# Side-chain swaps in a nanobody against ribosomal RNA small subunit methyltransferase B

The target was ribosomal RNA small subunit methyltransferase B from Gammaproteobacteria.

Target sequence: MWLRVNAQQNSVENYRTLLAEIGILAETSPHPQALRLASPTSVQKLPHFSEGVVTVQDLSAQWAAALLEPQNDEWILDACAAPGGKTTHILELAPQAKVIALDVEAHRLKRVEENLARLNQQAIIVCGDATKPEQWLAEIGQSAVKFDRILLDAPCSATGVIRRHPDIKWLRQETDIAQLTTLQKIF

Starting nanobody (numbered sequentially): QVQLAETGGGLVQPGGARTLSCAASESIVDMYVMGWYRQAPGKPRELVAEITTLGNIYYGDSLKGRFTISRDNAANTVNLQMNNLAPEDTALYYCNAEPDMESGLPEYWGQGTQVTVSS

Structure prediction before any mutation:
């Protein structure tokens, strides 16, 4: 079980000490925010979890926001955002980024809201189809927005290829190549 | 491998009540988003209720007030209390365990239990 320590609230070293005080053993990693628990643990037992000090996230998923290199004041799309692990990580790295958290499943977006509130973060949450941006961009009053970065993390058969548009940094993790090609035609 | 077993289905008269129970084979109900879904013939599967690891509860749009989800960590079960049942509630009801965050853990589904509301 992997944790992400919120770098805006605590260090990995200090949080590891808090865990040790209650008998929870954790290991550091090359990732500066990651801790690996020796045993799976309920989030209710993690110190300051409800206060947004820590998030449960697999190590490979924690690299996604780092590789995206988000910057303050950028427009960033998280195209399959639920449950919000990467959306919240982007905002830890770039608190002034303009993040749109998109998912097709409305009930899963409530989990994104819950996690944003827990971490005291704000993002635009929208339910919609990533291939039909005109509809959901209009609903949020952002029809003229141009994204600086797009994170696309969906099941795929292919590689982690960053597909270039001159003005857009794409980060792809597990996206179907056909799905990515379709999205790049639209964006 | 976690197994989810639903019980409590069957025939119910209109206006009746029924409790569904989901037993997990491992102590997981406080580490996952536990949910109930249903699928009527010819319809897509829809959310009935879910309870997150923090204890937040979400219901399907038309089901709030009639259905209640609860979690028993000691018994390792998730229950669905259904009240004032109607023929439109006839469906196959599934238990689900989904990772609350991007933990890399797998999602689990039960085989489902049939609830049939007779006319």
């Amino acid at each position: 079980m992997w944790l992400r320590v919120n770098a805006q609230q605590n260090s990995v070293e200090n949080y590891r000490t808090l865990l040790a005080e209650i008998g929870i053993l954790a290991e550091t990693s090359p990732h500066p925010q990651a801790l690996r628990l020796a045993s799976p643990t309920s989030v209710q037992k993690l110190p300051h979890f409800s206060e947004g000090v820590v998030t449960v996230q697999d190590l490979s998923a924690q690299w996604a926001a780092a590789l995206l290199e988000p910057q303050n004041d950028e427009w960033i799309l998280d195209a399959c955002a639920a449950p919000g692990g990467k959306t919240t990580h982007i905002l830890e790295l770039a608190p002034q980024a303009k993040v749109i958290a998109l998912d097709v499943e409305a009930h899963r977006l409530k989990r994104v809201e819950e996690n944003l509130a827990r971490l005291n973060q704000q993002a635009i949450i929208v339910c919609g189809d990533a291939t039909k941006p005109e509809q959901w961009l209009a609903e949020i009053g952002q029809s003229a927005v141009k994204f600086d970065r797009i994170l696309l993390d969906a099941p795929c058969s292919a590689t982690g290829v960053i597909r270039r548009h001159p003005d857009i940094k794409w980060l792809r993790q597990e996206t179907d190549i056909a799905q990515l090609t379709t999205l790049q035609k639209i964006f | 491998q976690v197994q989810l077993a639903e019980t409590g289905g069957g025939l119910v008269q209109p206006g009746g009540a029924r409790t569904l129970s989901c037993a997990a084979s491992e102590s997981i109900v406080d580490m996952y988003v536990m949910g109930w879904y249903r699928q009527a013939p010819g319809k897509p599967r829809e959310l009935v209720a879910e309870i997150t690891t923090l204890g937040n509860i979400y219901y399907g749009d038309s089901l709030k007030g009639r259905f209640t989800i609860s979690r028993d960590n000691a018994a390792n079960t998730v229950n669905l209390q259904m009240n004032n049942l109607a023929p439109e509630d006839t469906a196959l009801y599934y238990c689900n365990a989904e990772p609350d965050m991007e933990s890399g853990l797998p999602e689990y589904w039960g085989q489902g239990t049939q609830v049939t509301v007779s006319s």

All structures and binding outcomes were computed, and none was tested experimentally.

## p.Asp30Gly + p.Thr53Ser

The first step changed binder Asp30 in CDR1, which grazed target Ser42, and Thr53 in CDR2, which made a backbone hydrogen bond to target Gln44. The variant's predicted binding paralleled that of the starting design, which was kept. Gly30 still grazed Ser42, while Ser53 only brushed Val43 and Gln44, suggesting that the lost bond was dispensable or compensated.

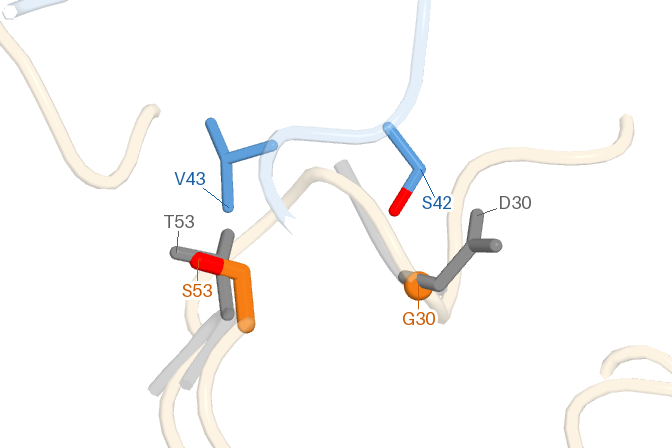
The p.Asp30Gly + p.Thr53Ser swaps near target Ser42 and Val43, with old side chains gray, new ones orange and target residues blue. Throughout, dashed lines are the polar contacts of just the one model drawn; the discussion ignores those that don't recur across predictions.

## p.Thr52Asn + p.Asn56Lys

In the binder's CDR2, Thr52 lay at the edge of target Glu114, while Asn56 packed against it and hydrogen-bonded to it. Carrying both swaps, the binder was predicted to attach about as firmly, and neither was retained. Asn52 took over the hydrogen bond and Lys56 made little contact, so the changes may have cancelled.

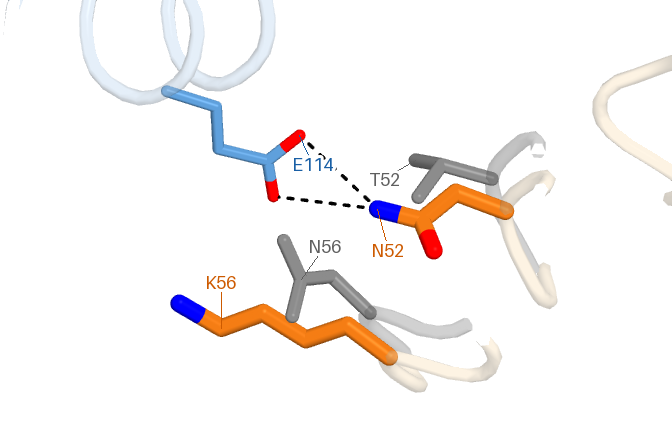
The p.Thr52Asn + p.Asn56Lys swaps beside target Glu114.

## p.Thr52Ile + p.Thr53Asn

This step replaced binder Thr52, near target Glu114, and Thr53, bonded to target Gln44. Under these swaps, predicted binding was worse, and they were dropped. Ile52 packed on target Arg111, and Asn53 added contact with Val43 while keeping the backbone bond. However, the pose shifted, and binder Glu102 lost its backbone bond to target Asp58 and its packing on Lys86, possibly outweighing those gains.

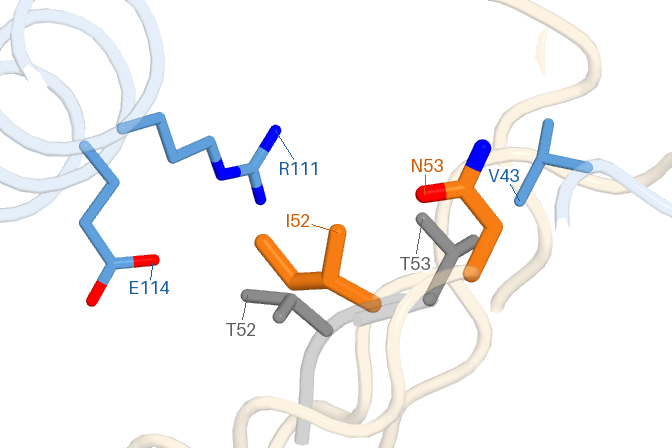
The p.Thr52Ile + p.Thr53Asn swaps with target Val43, Arg111 and Glu114.

## p.Val33Ile + p.Thr53Leu

Binder Val33 in CDR1, which packed on target Arg111, was enlarged together with Thr53, the partner of target Gln44. In the prediction, the pair neither helped nor hurt binding, and it was set aside. Ile33 kept the Arg111 contact. Leu53 reached Val43 and preserved the bond to Gln44, consistent with a backbone interaction that did not require threonine.

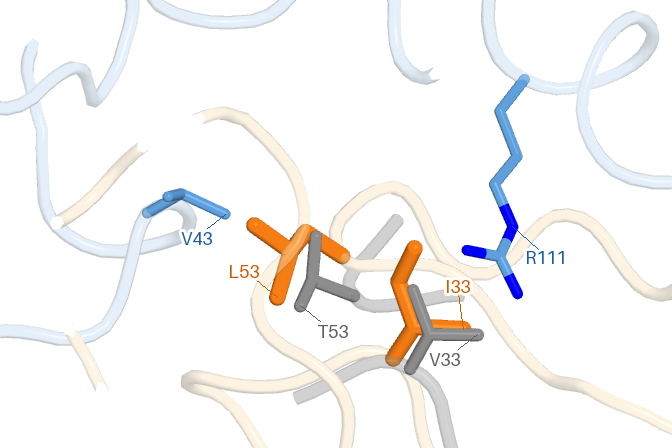
The p.Val33Ile + p.Thr53Leu swaps with target Val43 and Arg111.

## p.Thr52Ile + p.Glu102Arg

The swap at binder Thr52, beside target Glu114, was next paired with a charge reversal in CDR3. Glu102 had formed a salt bridge with target Lys86, hydrogen-bonded to Gln57 and Asp58, and packed on Ala61 and Pro83. The variant's predicted binding fell far below that of the best design so far, and it was discarded. No reliable pose emerged. Repulsion between Arg102 and Lys86 was a plausible cause, although Ile52 may have contributed.

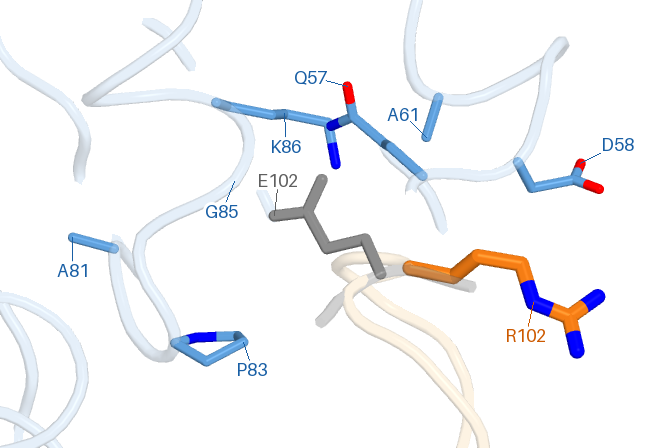
The p.Glu102Arg swap with target Gln57, Asp58, Pro83 and Lys86.

## p.Thr53Ser + p.Glu102Asp

Here the binder's Thr53, bonded to target Gln44, and Glu102, paired with target Lys86, were both shortened. Carrying these swaps, the binder was expected to attach with similar firmness, so the starting design remained. Ser53 held the backbone bond. Asp102 lost some packing but kept the salt bridge and the bonds to Gln57 and Asp58, suggesting that charge mattered more than length.

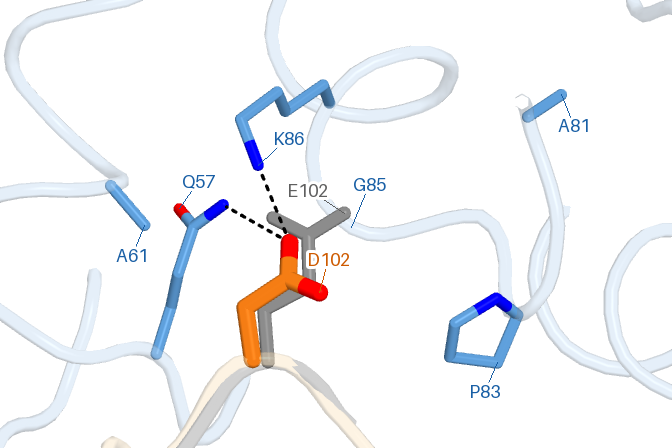
The p.Glu102Asp swap with target Gln57, Ala61, Pro83 and Lys86.

## p.Leu54Gly + p.Glu98Arg

Binder Leu54 in CDR2 packed on target Phe49, and Glu98 in CDR3 formed salt bridges with target Arg108 and Arg111. Under the two swaps, computed binding was far worse, and both were rejected. The binder could not be placed with confidence. Glycine removed a hydrophobic side chain and arginine put positive charge near a basic helix, and either could have been responsible.

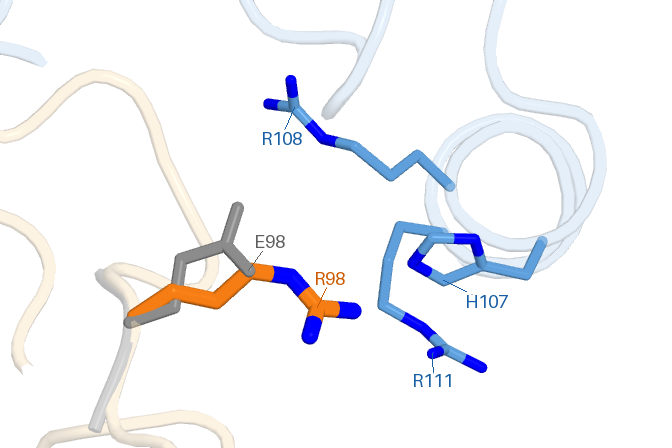
The p.Glu98Arg swap with target His107, Arg108 and Arg111.

## p.Met31Leu + p.Thr52His

Binder Met31 in CDR1 rested on the target loop of Pro40, Thr41 and Ser42, while Thr52 scarcely reached target Glu114. The pair was predicted to help binding, and the variant became the best design so far. Leu31 packed only on Ser42, but His52 packed against Lys110, Arg111 and Glu114 and hydrogen-bonded to Glu114. Its polar ring probably filled space that threonine had left open, although the swaps were not tested separately.

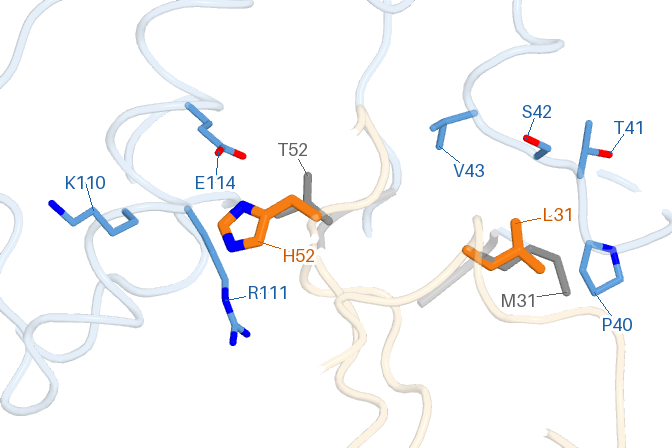
The p.Met31Leu + p.Thr52His swaps with target Pro40, Ser42, Lys110, Arg111 and Glu114.

## p.Met101Pro + p.Glu102Asp

In the binder's CDR3, Met101 packed on target Phe49 and Val56, and Glu102 engaged Gln57, Asp58, Pro83, Gly85 and Lys86. In predicted binding, the variant outperformed the best design so far and replaced it. Pro101 packed on Pro83, and Asp102 kept the Lys86 salt bridge. CDR1 gained contacts with the Pro40 loop, while the framework lost those with target His107. Proline may have steadied CDR3, but the contacts alone did not explain the gain.

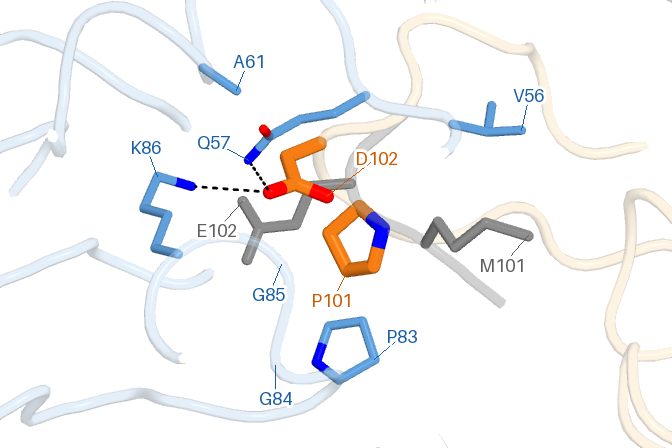
The p.Met101Pro + p.Glu102Asp swaps with target Val56, Gln57, Pro83 and Lys86.

## p.His52Asn + p.Glu98Gln

Binder His52 packed on target Arg111 and Glu114 and hydrogen-bonded to the latter, while Glu98 formed a salt bridge with target Arg108. Carrying both amides, the binder was predicted to attach far less firmly, and they were not kept. No dependable pose was found. Asn52 had been tolerated earlier, which pointed toward the lost charge at position 98, though removing the histidine ring may also have mattered.

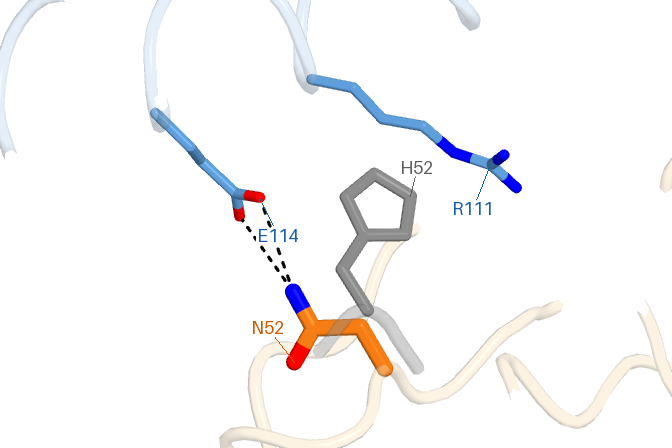
The p.His52Asn swap with target Arg111 and Glu114.

## p.Leu31Met + p.Pro101Phe

Binder Leu31 now touched target Met1, Pro40 and Thr41, and Pro101 lay against target Pro83. Under this pair, modelled binding was far worse, and the previous design stood. The pose shifted, Phe101 packed on Thr55, Gly85 and Asn115, and Met31 had no lasting contact. Since methionine had reached the target in the starting design, the bulky, rigid ring may have pushed CDR1 away from the Pro40 loop.

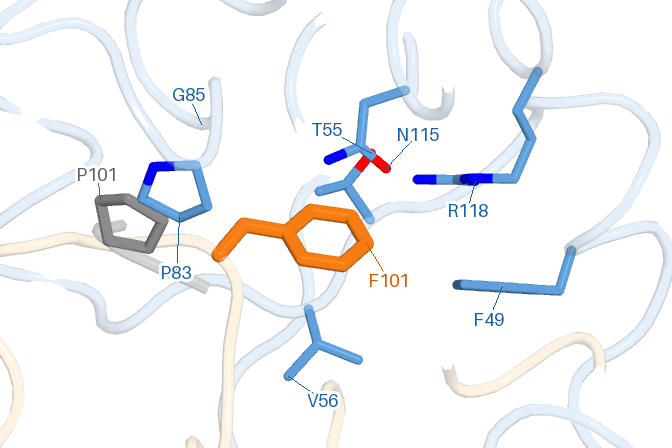
The p.Pro101Phe swap with target Thr55, Pro83, Gly85 and Asn115, with the old binder laid onto the new pose.

## p.Pro99Arg + p.Pro101Arg

This step replaced two prolines in the binder's CDR3: Pro99, which had no stable target contact, and Pro101, which packed on target Pro83. The pair helped predicted binding and was carried forward. In a shifted pose, Arg99 made a backbone hydrogen bond to Arg108, and Arg101 bonded to the backbone of Asp153. Binder Leu47 and Thr53 regained target His107 and Gln44, respectively, although CDR1 lost some contacts. The flexible arginines probably allowed polar bonds unavailable to proline.

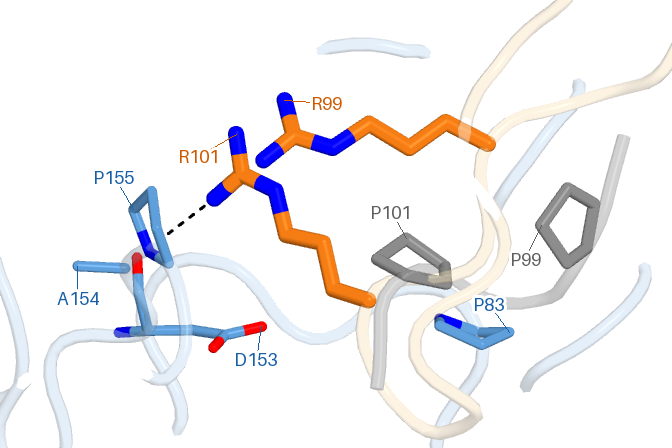
The p.Pro99Arg + p.Pro101Arg swaps with target Pro83, Asp153, Ala154 and Pro155.

## p.Leu31Val + p.Tyr58Phe

Binder Leu31 packed on target Pro40 and Thr41, while Tyr58 in CDR2 packed on target Lys110 and Glu114 and hydrogen-bonded to Glu114. The variant's predicted binding underperformed the best design so far by a wide margin, and it was dropped. The shorter Val31 lost steady contact, and Phe58 kept its packing but lacked the hydroxyl for the bond. Weakening two separate patches probably accounted for the decline.

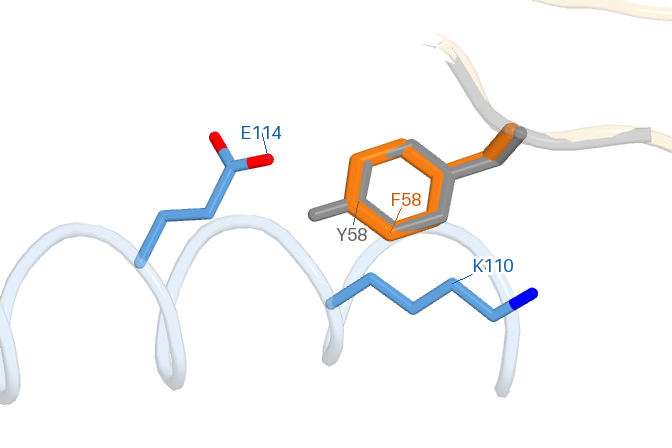
The p.Tyr58Phe swap with target Lys110 and Glu114.

## p.Asn56Lys + p.Glu98Asp

Binder Asn56 hydrogen-bonded to target Glu114, and Glu98 bonded to target His107 and packed on Arg108. Carrying these swaps, the binder was expected to attach less firmly, and neither was adopted. Asp98 formed salt bridges with Arg108 and Arg111 but lost the His107 bond, and Lys56 only packed on Glu114. CDR2 also lost contacts with target Val43 and Gln44, so the new salt bridges apparently failed to compensate.

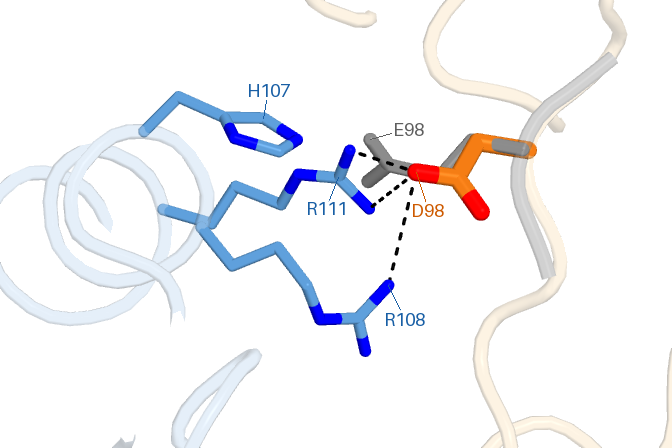
The p.Glu98Asp swap with target His107, Arg108 and Arg111.

## p.Asp30Ala + p.Arg99Tyr

Binder Asp30 packed on target Ser42, and Arg99 made a backbone bond to target Arg108. Under these swaps, predicted binding was far worse, and they were discarded. Ala30 only skimmed Ser42, while Tyr99 packed on Val43 and Val56 and made a backbone bond to Arg111. The pose shifted, breaking the salt bridge from binder Asp100 to Arg111 and separating binder Leu54 from Val43. Glycine had been tolerated at position 30, making tyrosine the likelier cause.

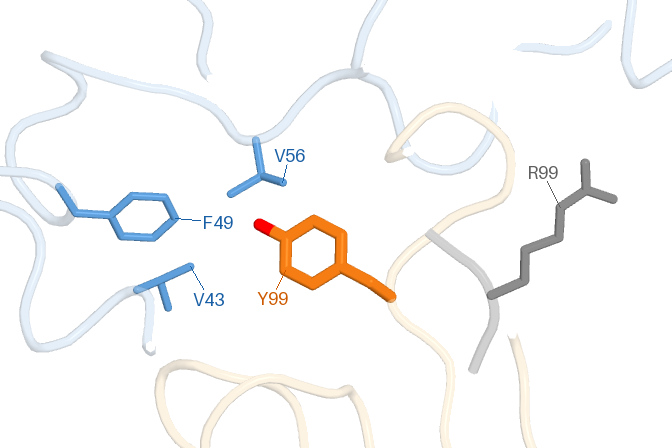
The p.Arg99Tyr swap with target Val43, Phe49 and Val56, with the old binder laid onto the new pose.

## The resulting design and the target's preferences

The best design overall carried p.Met31Leu + p.Thr52His + p.Pro99Arg + p.Met101Arg + p.Glu102Asp. Its predicted binding was far better than that of the starting design, and its interface was modelled with confidence.

Final sequence: QVQLAETGGGLVQPGGARTLSCAASESIVDLYVMGWYRQAPGKPRELVAEIHTLGNIYYGDSLKGRFTISRDNAANTVNLQMNNLAPEDTALYYCNAERDRDSGLPEYWGQGTQVTVSS

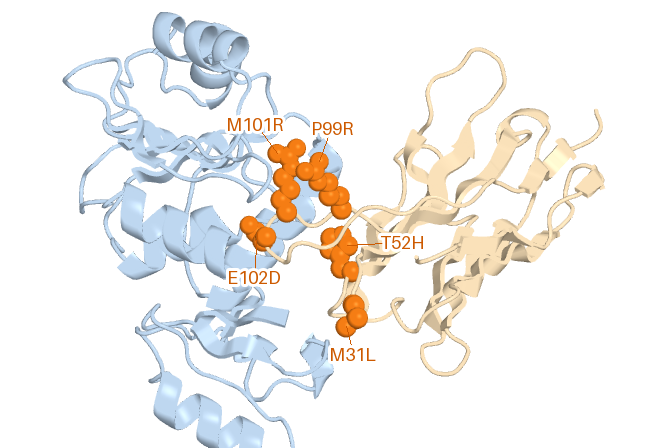
The final complex, with the target pale blue, the binder pale orange and side chains that differ from the start as orange spheres.

The predictions favored a binder that gripped both the target's His107–Glu114 helix and the site around Asp58, Pro83 and Lys86. On the helix, binder His52, Asn56 and Tyr58 all hydrogen-bonded to Glu114, while Glu98 and Asp100 faced the basic residues. Val33 packed on Arg111, and framework Tyr37 and Leu47 met His107. The second site favored an acid, Asp or Glu, at binder position 102. Flexible arginines suited positions 99 and 101, and leucines at 31 and 54 covered the Pro40 loop and the Val43–Phe49 patch, respectively. Position 53 accepted serine or leucine as well as threonine.

The predictions disfavored variants that removed the negative charge at 98 or reversed it at 102, placed aromatic rings at 99 or 101 or isoleucine at 52, trimmed either leucine, or removed the Tyr58 hydroxyl. Because every step combined two swaps, these preferences for individual positions remained inferences.